# Fitting a helical minibinder to a FAS1 domain

This site on the FAS1 domain-containing protein of Ciona intestinalis posed a problem of mixed chemistry. A binder had to cover aromatic and aliphatic side chains spread over strands and helices, while accommodating the charged residues and exposed loop backbone around them.

Target sequence: MQRILDGDGDFTFFAPSNAAFERIPRHVRNRLFRKRQLLTRVIRFHLISGFSCSDKLQQRSYRHRTHLGGSVFTCPKKRGIFLGRKRKRLRAKVTESDIEASNGVIHAINNLLLPRKFKLLH

Starting 80-residue minibinder: MSERALAKFLDIYAYAALALAALGREDPNPERRRLYRRLGRLAEEYLRALRAARSPEERRRIRRRYIEPFRRVEEELDRQ

Predicted starting complex, target first:
């Protein structure tokens, strides 16, 4: 398989499923929904530069810088690829990998990733 | 969102739109509820068409076709 170019327009997106959004507390969901700027920032936290297919993510743990800033960690485990804000607290799991996108790859995940210092108040 | 930015990130936006449609069922504004349902159906149609496409050129044609419909729903949502 030929390697897809890194950087310049390629992306990897960890797409929260509908179920992932339903798992967050109702007041957080309502604020994300009403404050579209907050939702946009959360989506940027799920977006990293470069092409990271499941084959790459299964080789070892990685620290990925997000388009919001900060980091998301991915860790291969026996039961799949897990991810979260901290290496020791991987709250999300990839449920469908390698979904083709125009300049990248999308992985569906079963939980929402929120930046640690992110305030959802206003 | 500009047309150029939307064309570049349309696939990401479509996946976000599915999530917004699910959350939008609880919006107290009935017009926003309707717009989020339209957005979700548009996203499902777009992603289904992309998955059925047999060539990169067909995918580019599909993406180009869906930029304006997504933009229109977004503009209507911004007016609410």
């Amino acid at each position: 398989m030929q390697r897809i170019l890194d950087g310049d327009g390629d992306f990897t997106f960890f797409a929260p499923s509908n179920a992932a959004f339903e798992r967050i507390p109702r007041h957080v969901r309502n604020r994300l929904f009403r404050k579209r700027q907050l939702l946009t920032r959360v989506i940027r936290f799920h977006l990293i530069s470069g092409f990271s297919c499941s084959d790459k993510l299964q080789q070892r743990s990685y620290r990925h810088r997000t388009h919001l800033g900060g980091s998301v960690f991915t860790c291969p485990k026996k039961r799949g690829i897990f991810l979260g804000r901290k290496r020791k607290r991987l709250r999300a799991k990839v449920t469908e990998s390698d979904i083709e996108a125009s300049n990248g790859v999308i992985h569906a995940i079963n939980n929402l990733l929120l930046p640690r210092k992110f305030k959802l108040l206003h | 969102m500009s047309e150029r930015a939307l064309a570049k990130f349309l696939d990401i936006y479509a996946y976000a739109a599915l999530a917004l449609a699910a959350l939008g069922r609880e919006d107290p504004n009935p017009e926003r509820r309707r717009l989020y349902r339209r957005l979700g159906r548009l996203a499902e149609e777009y992603l289904r068409a992309l998955r059925a496409a047999r060539s990169p050129e067909e995918r580019r044609r599909i993406r180009r076709r869906y930029i304006e419909p997504f933009r229109r729903v977004e503009e209507e949502l911004d007016r609410q």

Binder helix 1 lay across the site, with I12 and Y15 on the target's strands and A19, L20 and L23 against its helices. Binder helices 2 and 3 added salt bridges. All structures and binding outcomes here were computed, and none was measured. Each mutant was made from the current lead, the best design up to that point, and compared with it.

## 1. D27V/L77Q

Binder D27, in a loop, grazed target F33, and binder L77, in helix 3, grazed target R36. The mutant was predicted to weaken binding and was dropped. It could not be placed reliably on the target, so contacts did not explain the loss.

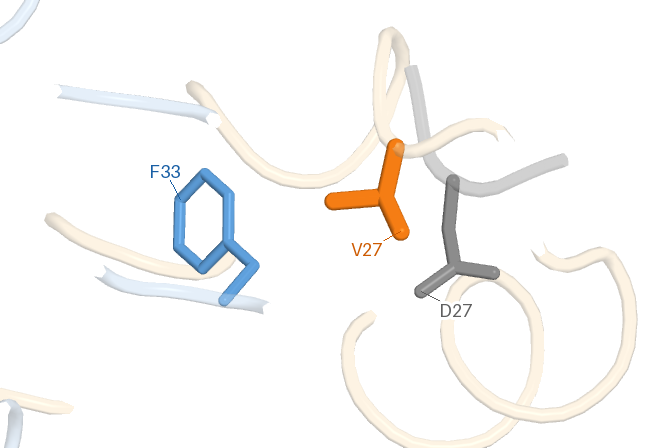
D27V beside target F33, with the old side chain in gray, the new one in orange and the target in blue. Only one of the repeated predictions is pictured each time, with dashes for its possible hydrogen bonds; some don't hold up in repeat predictions, and the text doesn't count them.

## 2. A19L

Binder A19, in helix 1, rested against target F21. Leucine outperformed it in silico, and this mutant became the current lead. L19 reached both target F21 and L39, the pose shifted, and binder F9 met target L5. The longer side chain probably filled hydrophobic space that a methyl group had left open.

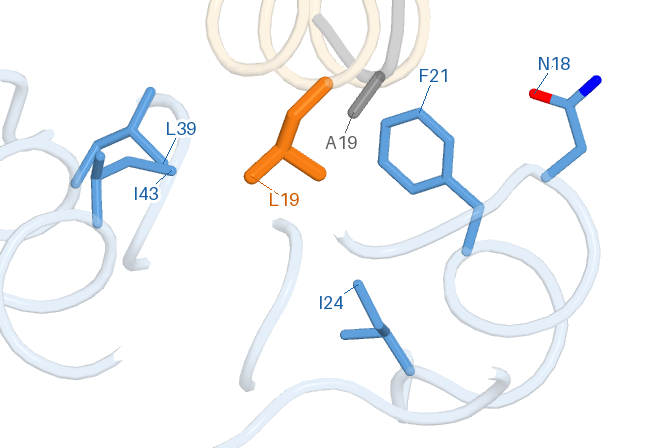
A19L among target F21, L39 and I43.

## 3. L23A

Binder L23, late in helix 1, lay against target R29, L32 and F33. Alanine was predicted to be tolerated, with no clear change, and was not kept. It touched only target F33, which lost contact with binder D27 and Y36. A new salt bridge from binder D78 to target R36 may have offset the lost packing.

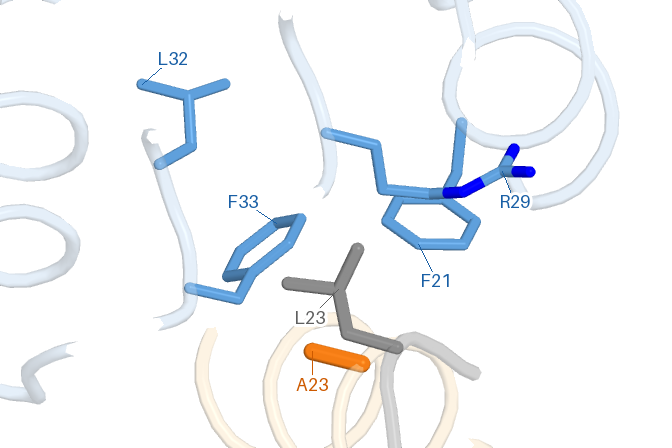
L23A with target F21, R29, L32 and F33.

## 4. Y15F/L18M

In helix 1, binder Y15 sat on target F13, A15 and I106, while binder L18 brushed target F21. The pair underperformed badly in silico and was discarded, yielding no dependable pose. Loss of the tyrosine hydroxyl may have mattered, but its effect could not be separated from that of the methionine.

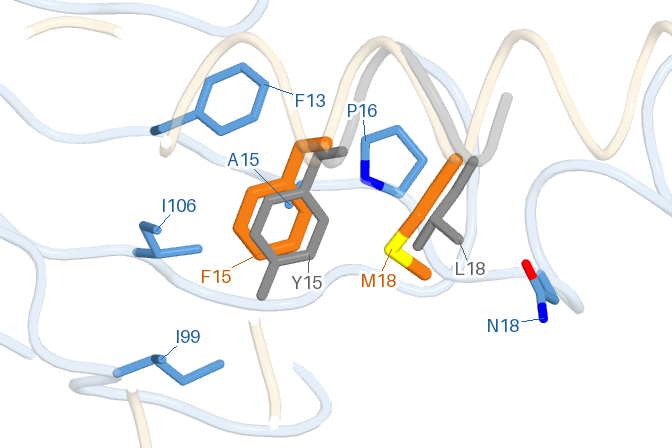
Y15F/L18M near target F13, A15, P16 and I106.

## 5. F9Y

Binder F9, early in helix 1, touched target L5. The edit was predicted to leave binding about the same, so the current lead stood. Y9 contacted target L5 and F11 and hydrogen-bonded to the backbone of target G7, while binder L23 reached target L39. The new bond may only have repaid the cost of taking the hydroxyl out of water.

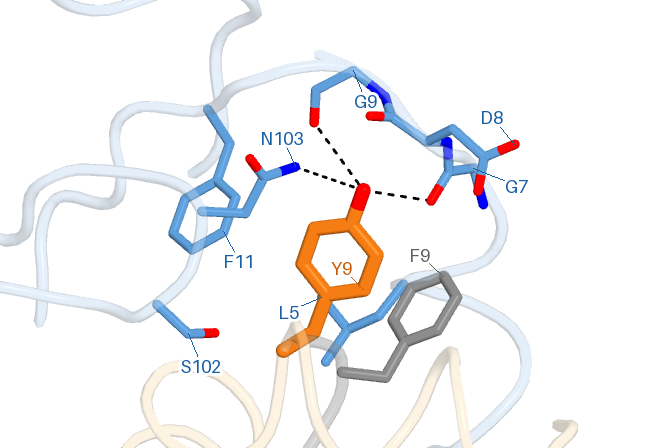
F9Y beside target L5, G7 and F11.

## 6. L20E/G24R

Binder L20 leaned on target R36 and L39, and binder G24, at the end of helix 1, just reached target F33. The edits were predicted to strengthen binding, and both were carried forward.

E20 kept the leucine's partners and added a salt bridge to target R36. R24 lay along target F33 and R36 and hydrogen-bonded to the backbone of target L32 and F33. Binder L23 traded target F33 for L39, and binder Y36 also left that ring. The new polar bonds plausibly outweighed the repulsion between the neighbouring arginines, though neither edit was tested alone.

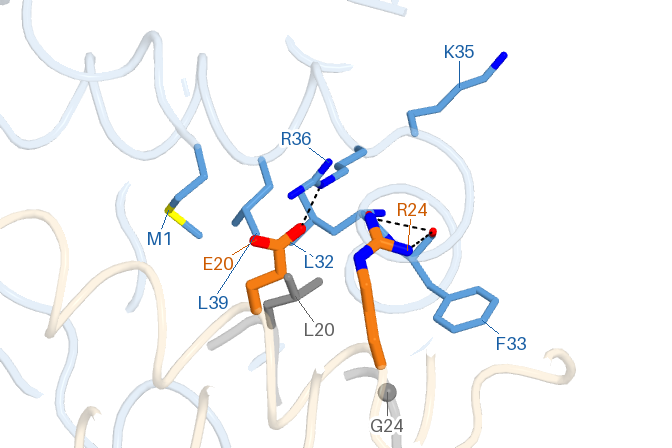
L20E/G24R with target L32, F33, R36 and L39.

## 7. K8R/R24G

Binder K8, in helix 1, touched target N103 and made hydrogen bonds involving backbone with target G7 and S102. Binder R24 held the backbone of target L32 and F33. The mutant was predicted to be severely damaging and was rejected.

R8 exchanged the lysine's contacts for a salt bridge to target D8, and G24 scarcely reached target F33. Either loss could have been responsible, and new contacts from binder Y36 and R63 evidently did not compensate.

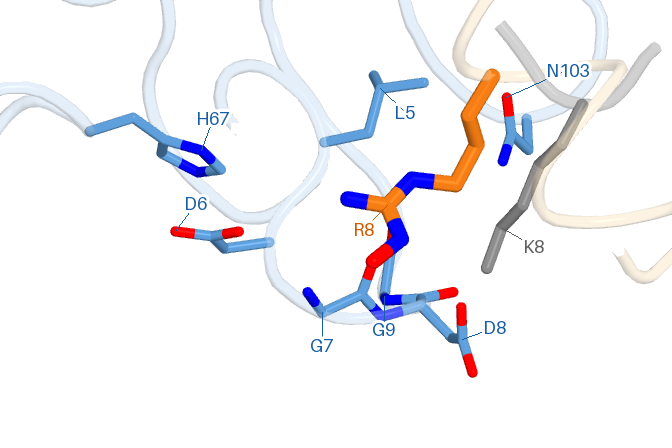
K8R near target G7, D8 and N103.

## 8. M1S/A16W

The binder's terminal M1 touched target Q2, and its A16, in helix 1, touched target M1 and I43. This mutant underperformed in silico and was set aside. S1 found no lasting partner, while W16 contacted target I4, R36 and I43. The indole may have been too bulky there, although the lost terminal contact could also have counted.

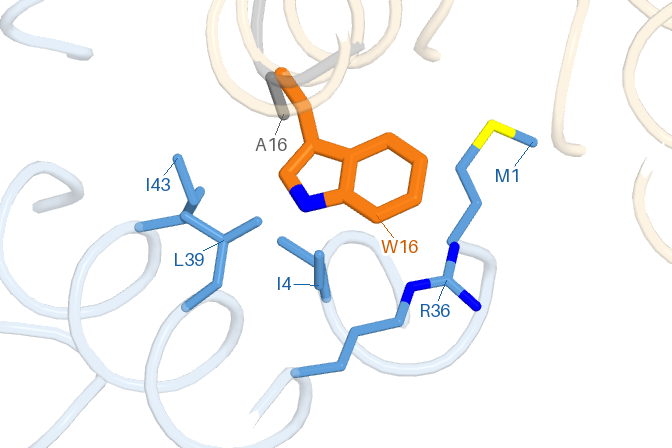
A16W among target M1, I4, R36 and I43.

## 9. E20Q/L23A

Binder E20 paired with target R36, and binder L23 nestled among target F21, R29, L32 and L39. The edits were predicted to weaken binding greatly and were not kept.

Q20 touched target M1 and L39 but made no salt bridge, and A23 retained only target L32. Because L23A alone had been tolerated, the lost charge was the likelier cause, though L23 may have mattered more in this background.

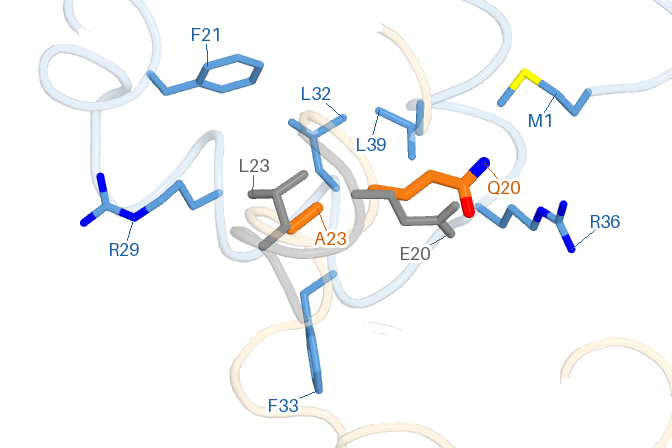
E20Q/L23A with target F21, L32, R36 and L39.

## 10. A17L

Binder A17, in helix 1, had no consistent contact with the target. Leucine was predicted to be damaging, so alanine stayed. L17 did not engage the target either, and the only gain was between binder M1 and target L5. The contacts left this result unexplained.

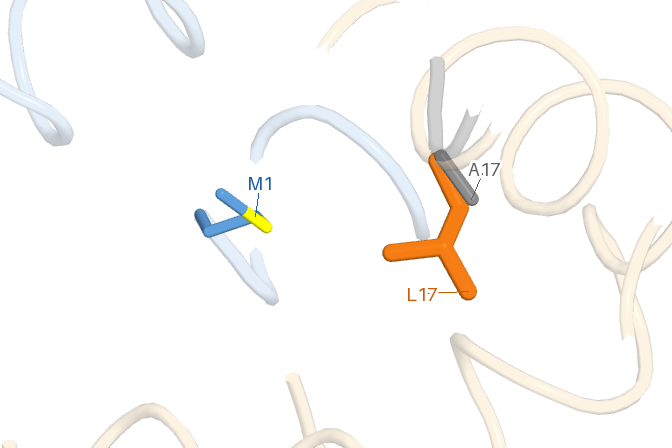
A17L shown with target M1.

## 11. K8D/Y15L

Binder K8 engaged target G7, S102 and N103, while binder Y15 covered target F13, A15 and I106. The mutant underperformed by a wide margin in silico and was dropped. No reliable complex emerged. An aspartate near target D8 could have been repelled, and leucine may have been a poor substitute for the broad ring, but neither effect was isolated.

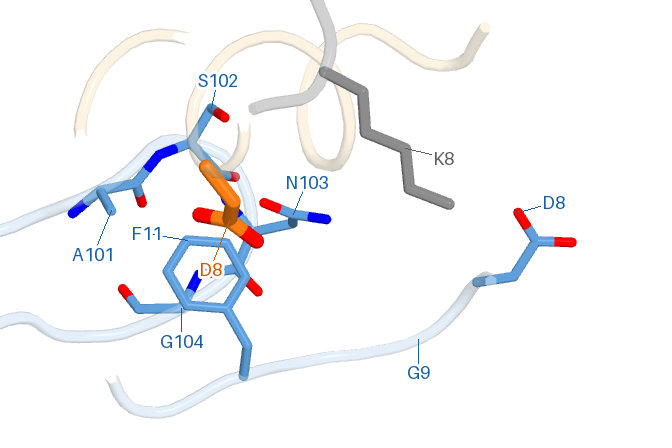
K8D, overlaid on the earlier design's pose, near target D8, S102 and N103.

## 12. F9H/R24I

Binder F9 lay on target L5 and F11, and binder R24 bonded to the backbone of target L32 and F33. The pair was predicted to weaken binding, leaving the current lead in place.

H9 kept the ring's contacts and added hydrogen bonds to target G7 and N103. Binder I24 touched target F33 and L39, but its side chain could not donate hydrogen bonds, and binder E20 lost its salt bridge. These polar losses may have outweighed the gains around histidine.

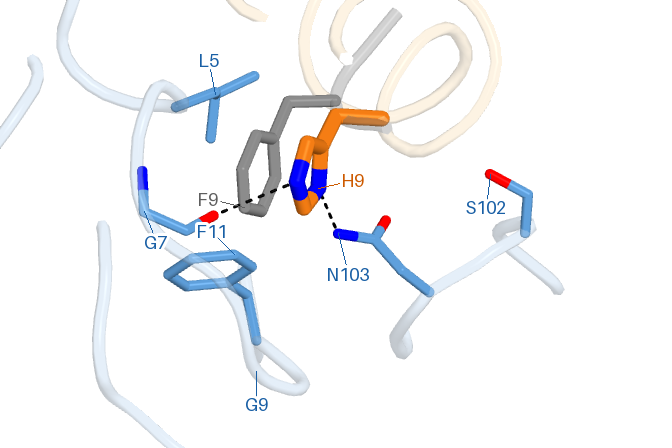
F9H beside target L5, G7, F11 and N103.

## 13. F9Y/I12L

Binder F9 and I12, a turn apart in helix 1, shared target L5 and F11, with I12 also meeting target F13. The combination was predicted to be advantageous and became the current lead.

Y9 added a hydrogen bond to the backbone of target G9, and L12 extended its packing to target L47. Binder D11 bonded to target S102, and binder D78 paired with target R36. Since F9Y alone had been neutral in an earlier background, a better fit of leucine seemed likely, possibly in cooperation with the tyrosine.

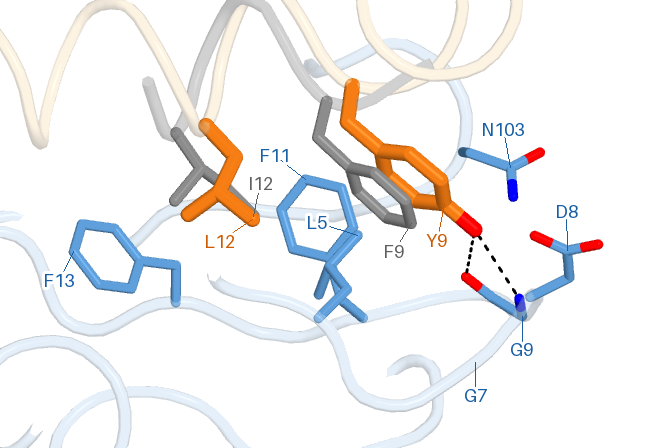
F9Y/I12L with target L5, G9, F11 and F13.

## 14. Y9N/R63Y

Binder Y9 contacted target L5, F11 and G9, and binder R63, in helix 3, touched target S102. The edits were predicted to be highly damaging and were discarded.

N9 made only a hydrogen bond to the backbone of target L5, and Y63 had no stable partner. Binder L23 and D78 also lost contacts. Removing the ring at position 9 probably hurt, but R63Y could have shared the blame.

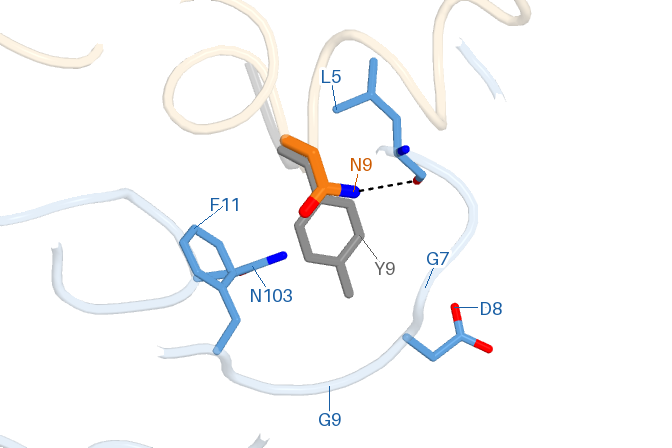
Y9N near target L5, G9 and F11.

## 15. K8R/Y9D

Binder K8 met target S102 and N103, while binder Y9 spanned target L5, F11 and G9. This mutant underperformed in silico and was not adopted.

R8 formed a salt bridge with target D8 and backbone hydrogen bonds to target S102 and N103, but D9 kept only target L5. Placing a carboxylate where a ring had covered hydrophobic surface probably cost more than arginine returned.

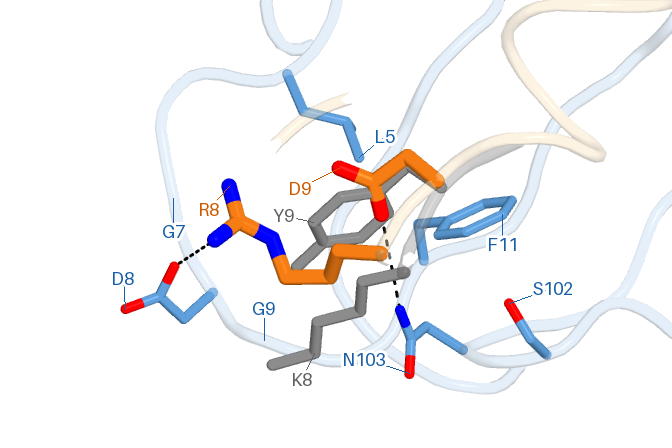
K8R/Y9D with target L5, D8, F11 and N103.

## 16. K8N/L12H

Binder K8 lay by target S102 and N103, and binder L12 sat among target L5, F11, F13 and L47. The pair was predicted to weaken binding sharply and was rejected. Its placement on the target was uncertain. A polar imidazole would be expected to suit that oily patch poorly, although K8N may have contributed.

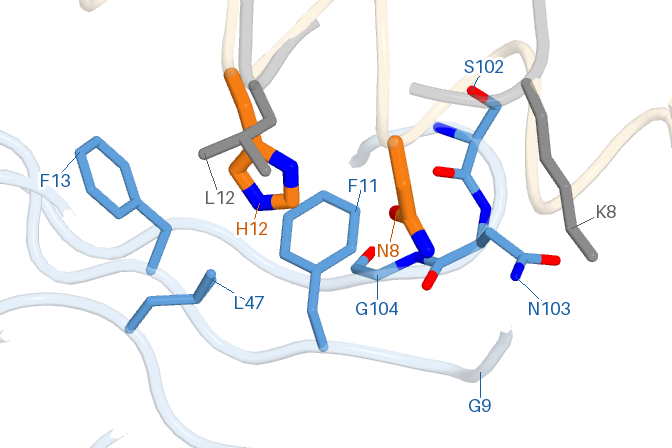
K8N/L12H, overlaid on the earlier design's pose, with target F11, F13, L47 and N103.

## 17. K8R/D11E

Binder K8 contacted target S102 and N103. Binder D11, a turn further along helix 1, touched target A101 and bonded to the backbone of target S102. The mutant outperformed the current lead in silico and replaced it.

R8 lay against target D8 and bonded to its backbone, while its own backbone bonded to target S102 and N103. E11 kept the aspartate's contacts and added a hydrogen bond to target S102. Binder Y9 reached target N103 and binder R59 bonded to target E100, though binder D27 and D78 lost contacts. Together, the longer side chains probably fitted these loops better.

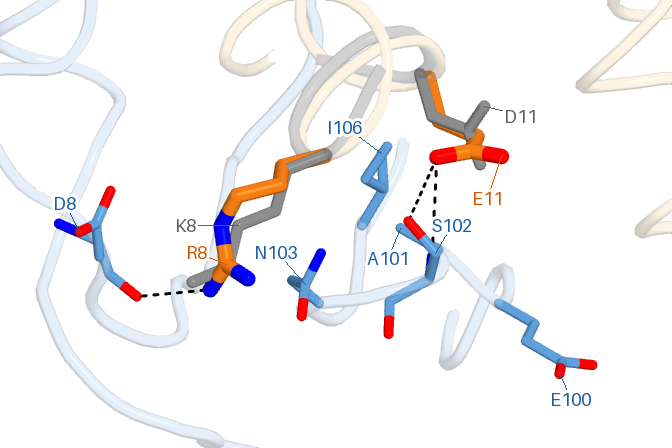
K8R/D11E among target D8, A101, S102 and N103.

## 18. A16H/R24G

Binder A16 lightly touched target M1, I4 and I43, and binder R24 gripped the backbone of target L32 and F33. The edits were predicted to be very damaging and were dropped. No trustworthy pose resulted. Crowding at position 16 and loss of the arginine's bonds were both plausible causes.

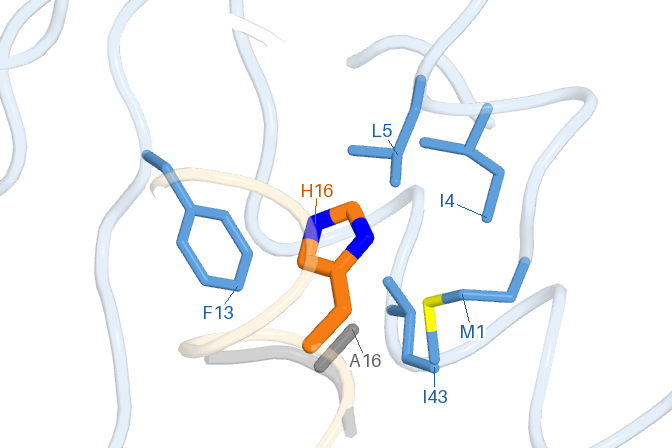
A16H near target M1, I4 and I43.

## The best design and what the predictions favored

Mutant 17 was the best overall, carrying K8R/F9Y/D11E/I12L/A19L/L20E/G24R. It far outperformed the starting design in silico, and its interface was predicted with confidence.

Final sequence: MSERALARYLELYAYAALLEAALRREDPNPERRRLYRRLGRLAEEYLRALRAARSPEERRRIRRRYIEPFRRVEEELDRQ

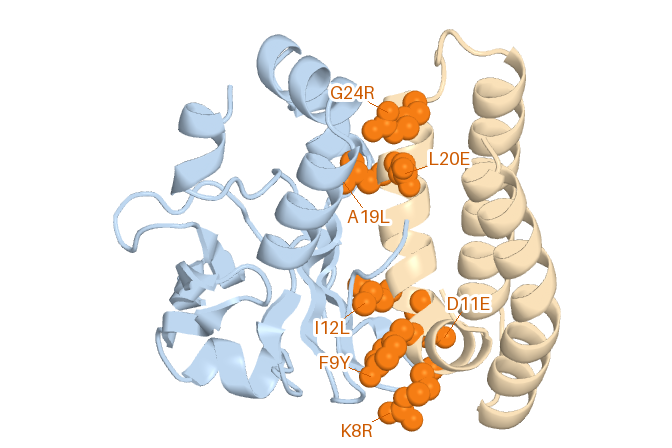
The final complex, with the target in pale blue, the binder in pale orange and side chains that differ from the start as orange spheres.

The predictions favored a helix with a hydrophobic middle and hydrogen-bonding ends. In the middle, binder L12 covered target F11, F13 and L47, binder Y15 lay on the strands, and binder L19 joined target F21 to L39. Of the retained edits, only A19L showed a benefit alone. Binder position 9 did best with tyrosine or phenylalanine over target L5 and F11, whereas position 23 accepted alanine in one background.

At one end, binder R8 and E11 were favored together against the target loops bearing D8 and S102. At the other, the favored pair was binder E20 and R24, with the arginine bonding to the backbone of target L32 and F33. The glutamate's salt bridge to target R36 was absent from the final model, so its role remained uncertain. Binder R51 and R59 paired with target E96 and E100 but were never varied.

The predictions disfavored bulk at binder positions 16 and 17, small polar residues at 9, histidine at 12, and replacement of Y15, E20 or R24. Apart from A17L, each of these warnings came from paired edits, so they marked changes to avoid without establishing individual causes.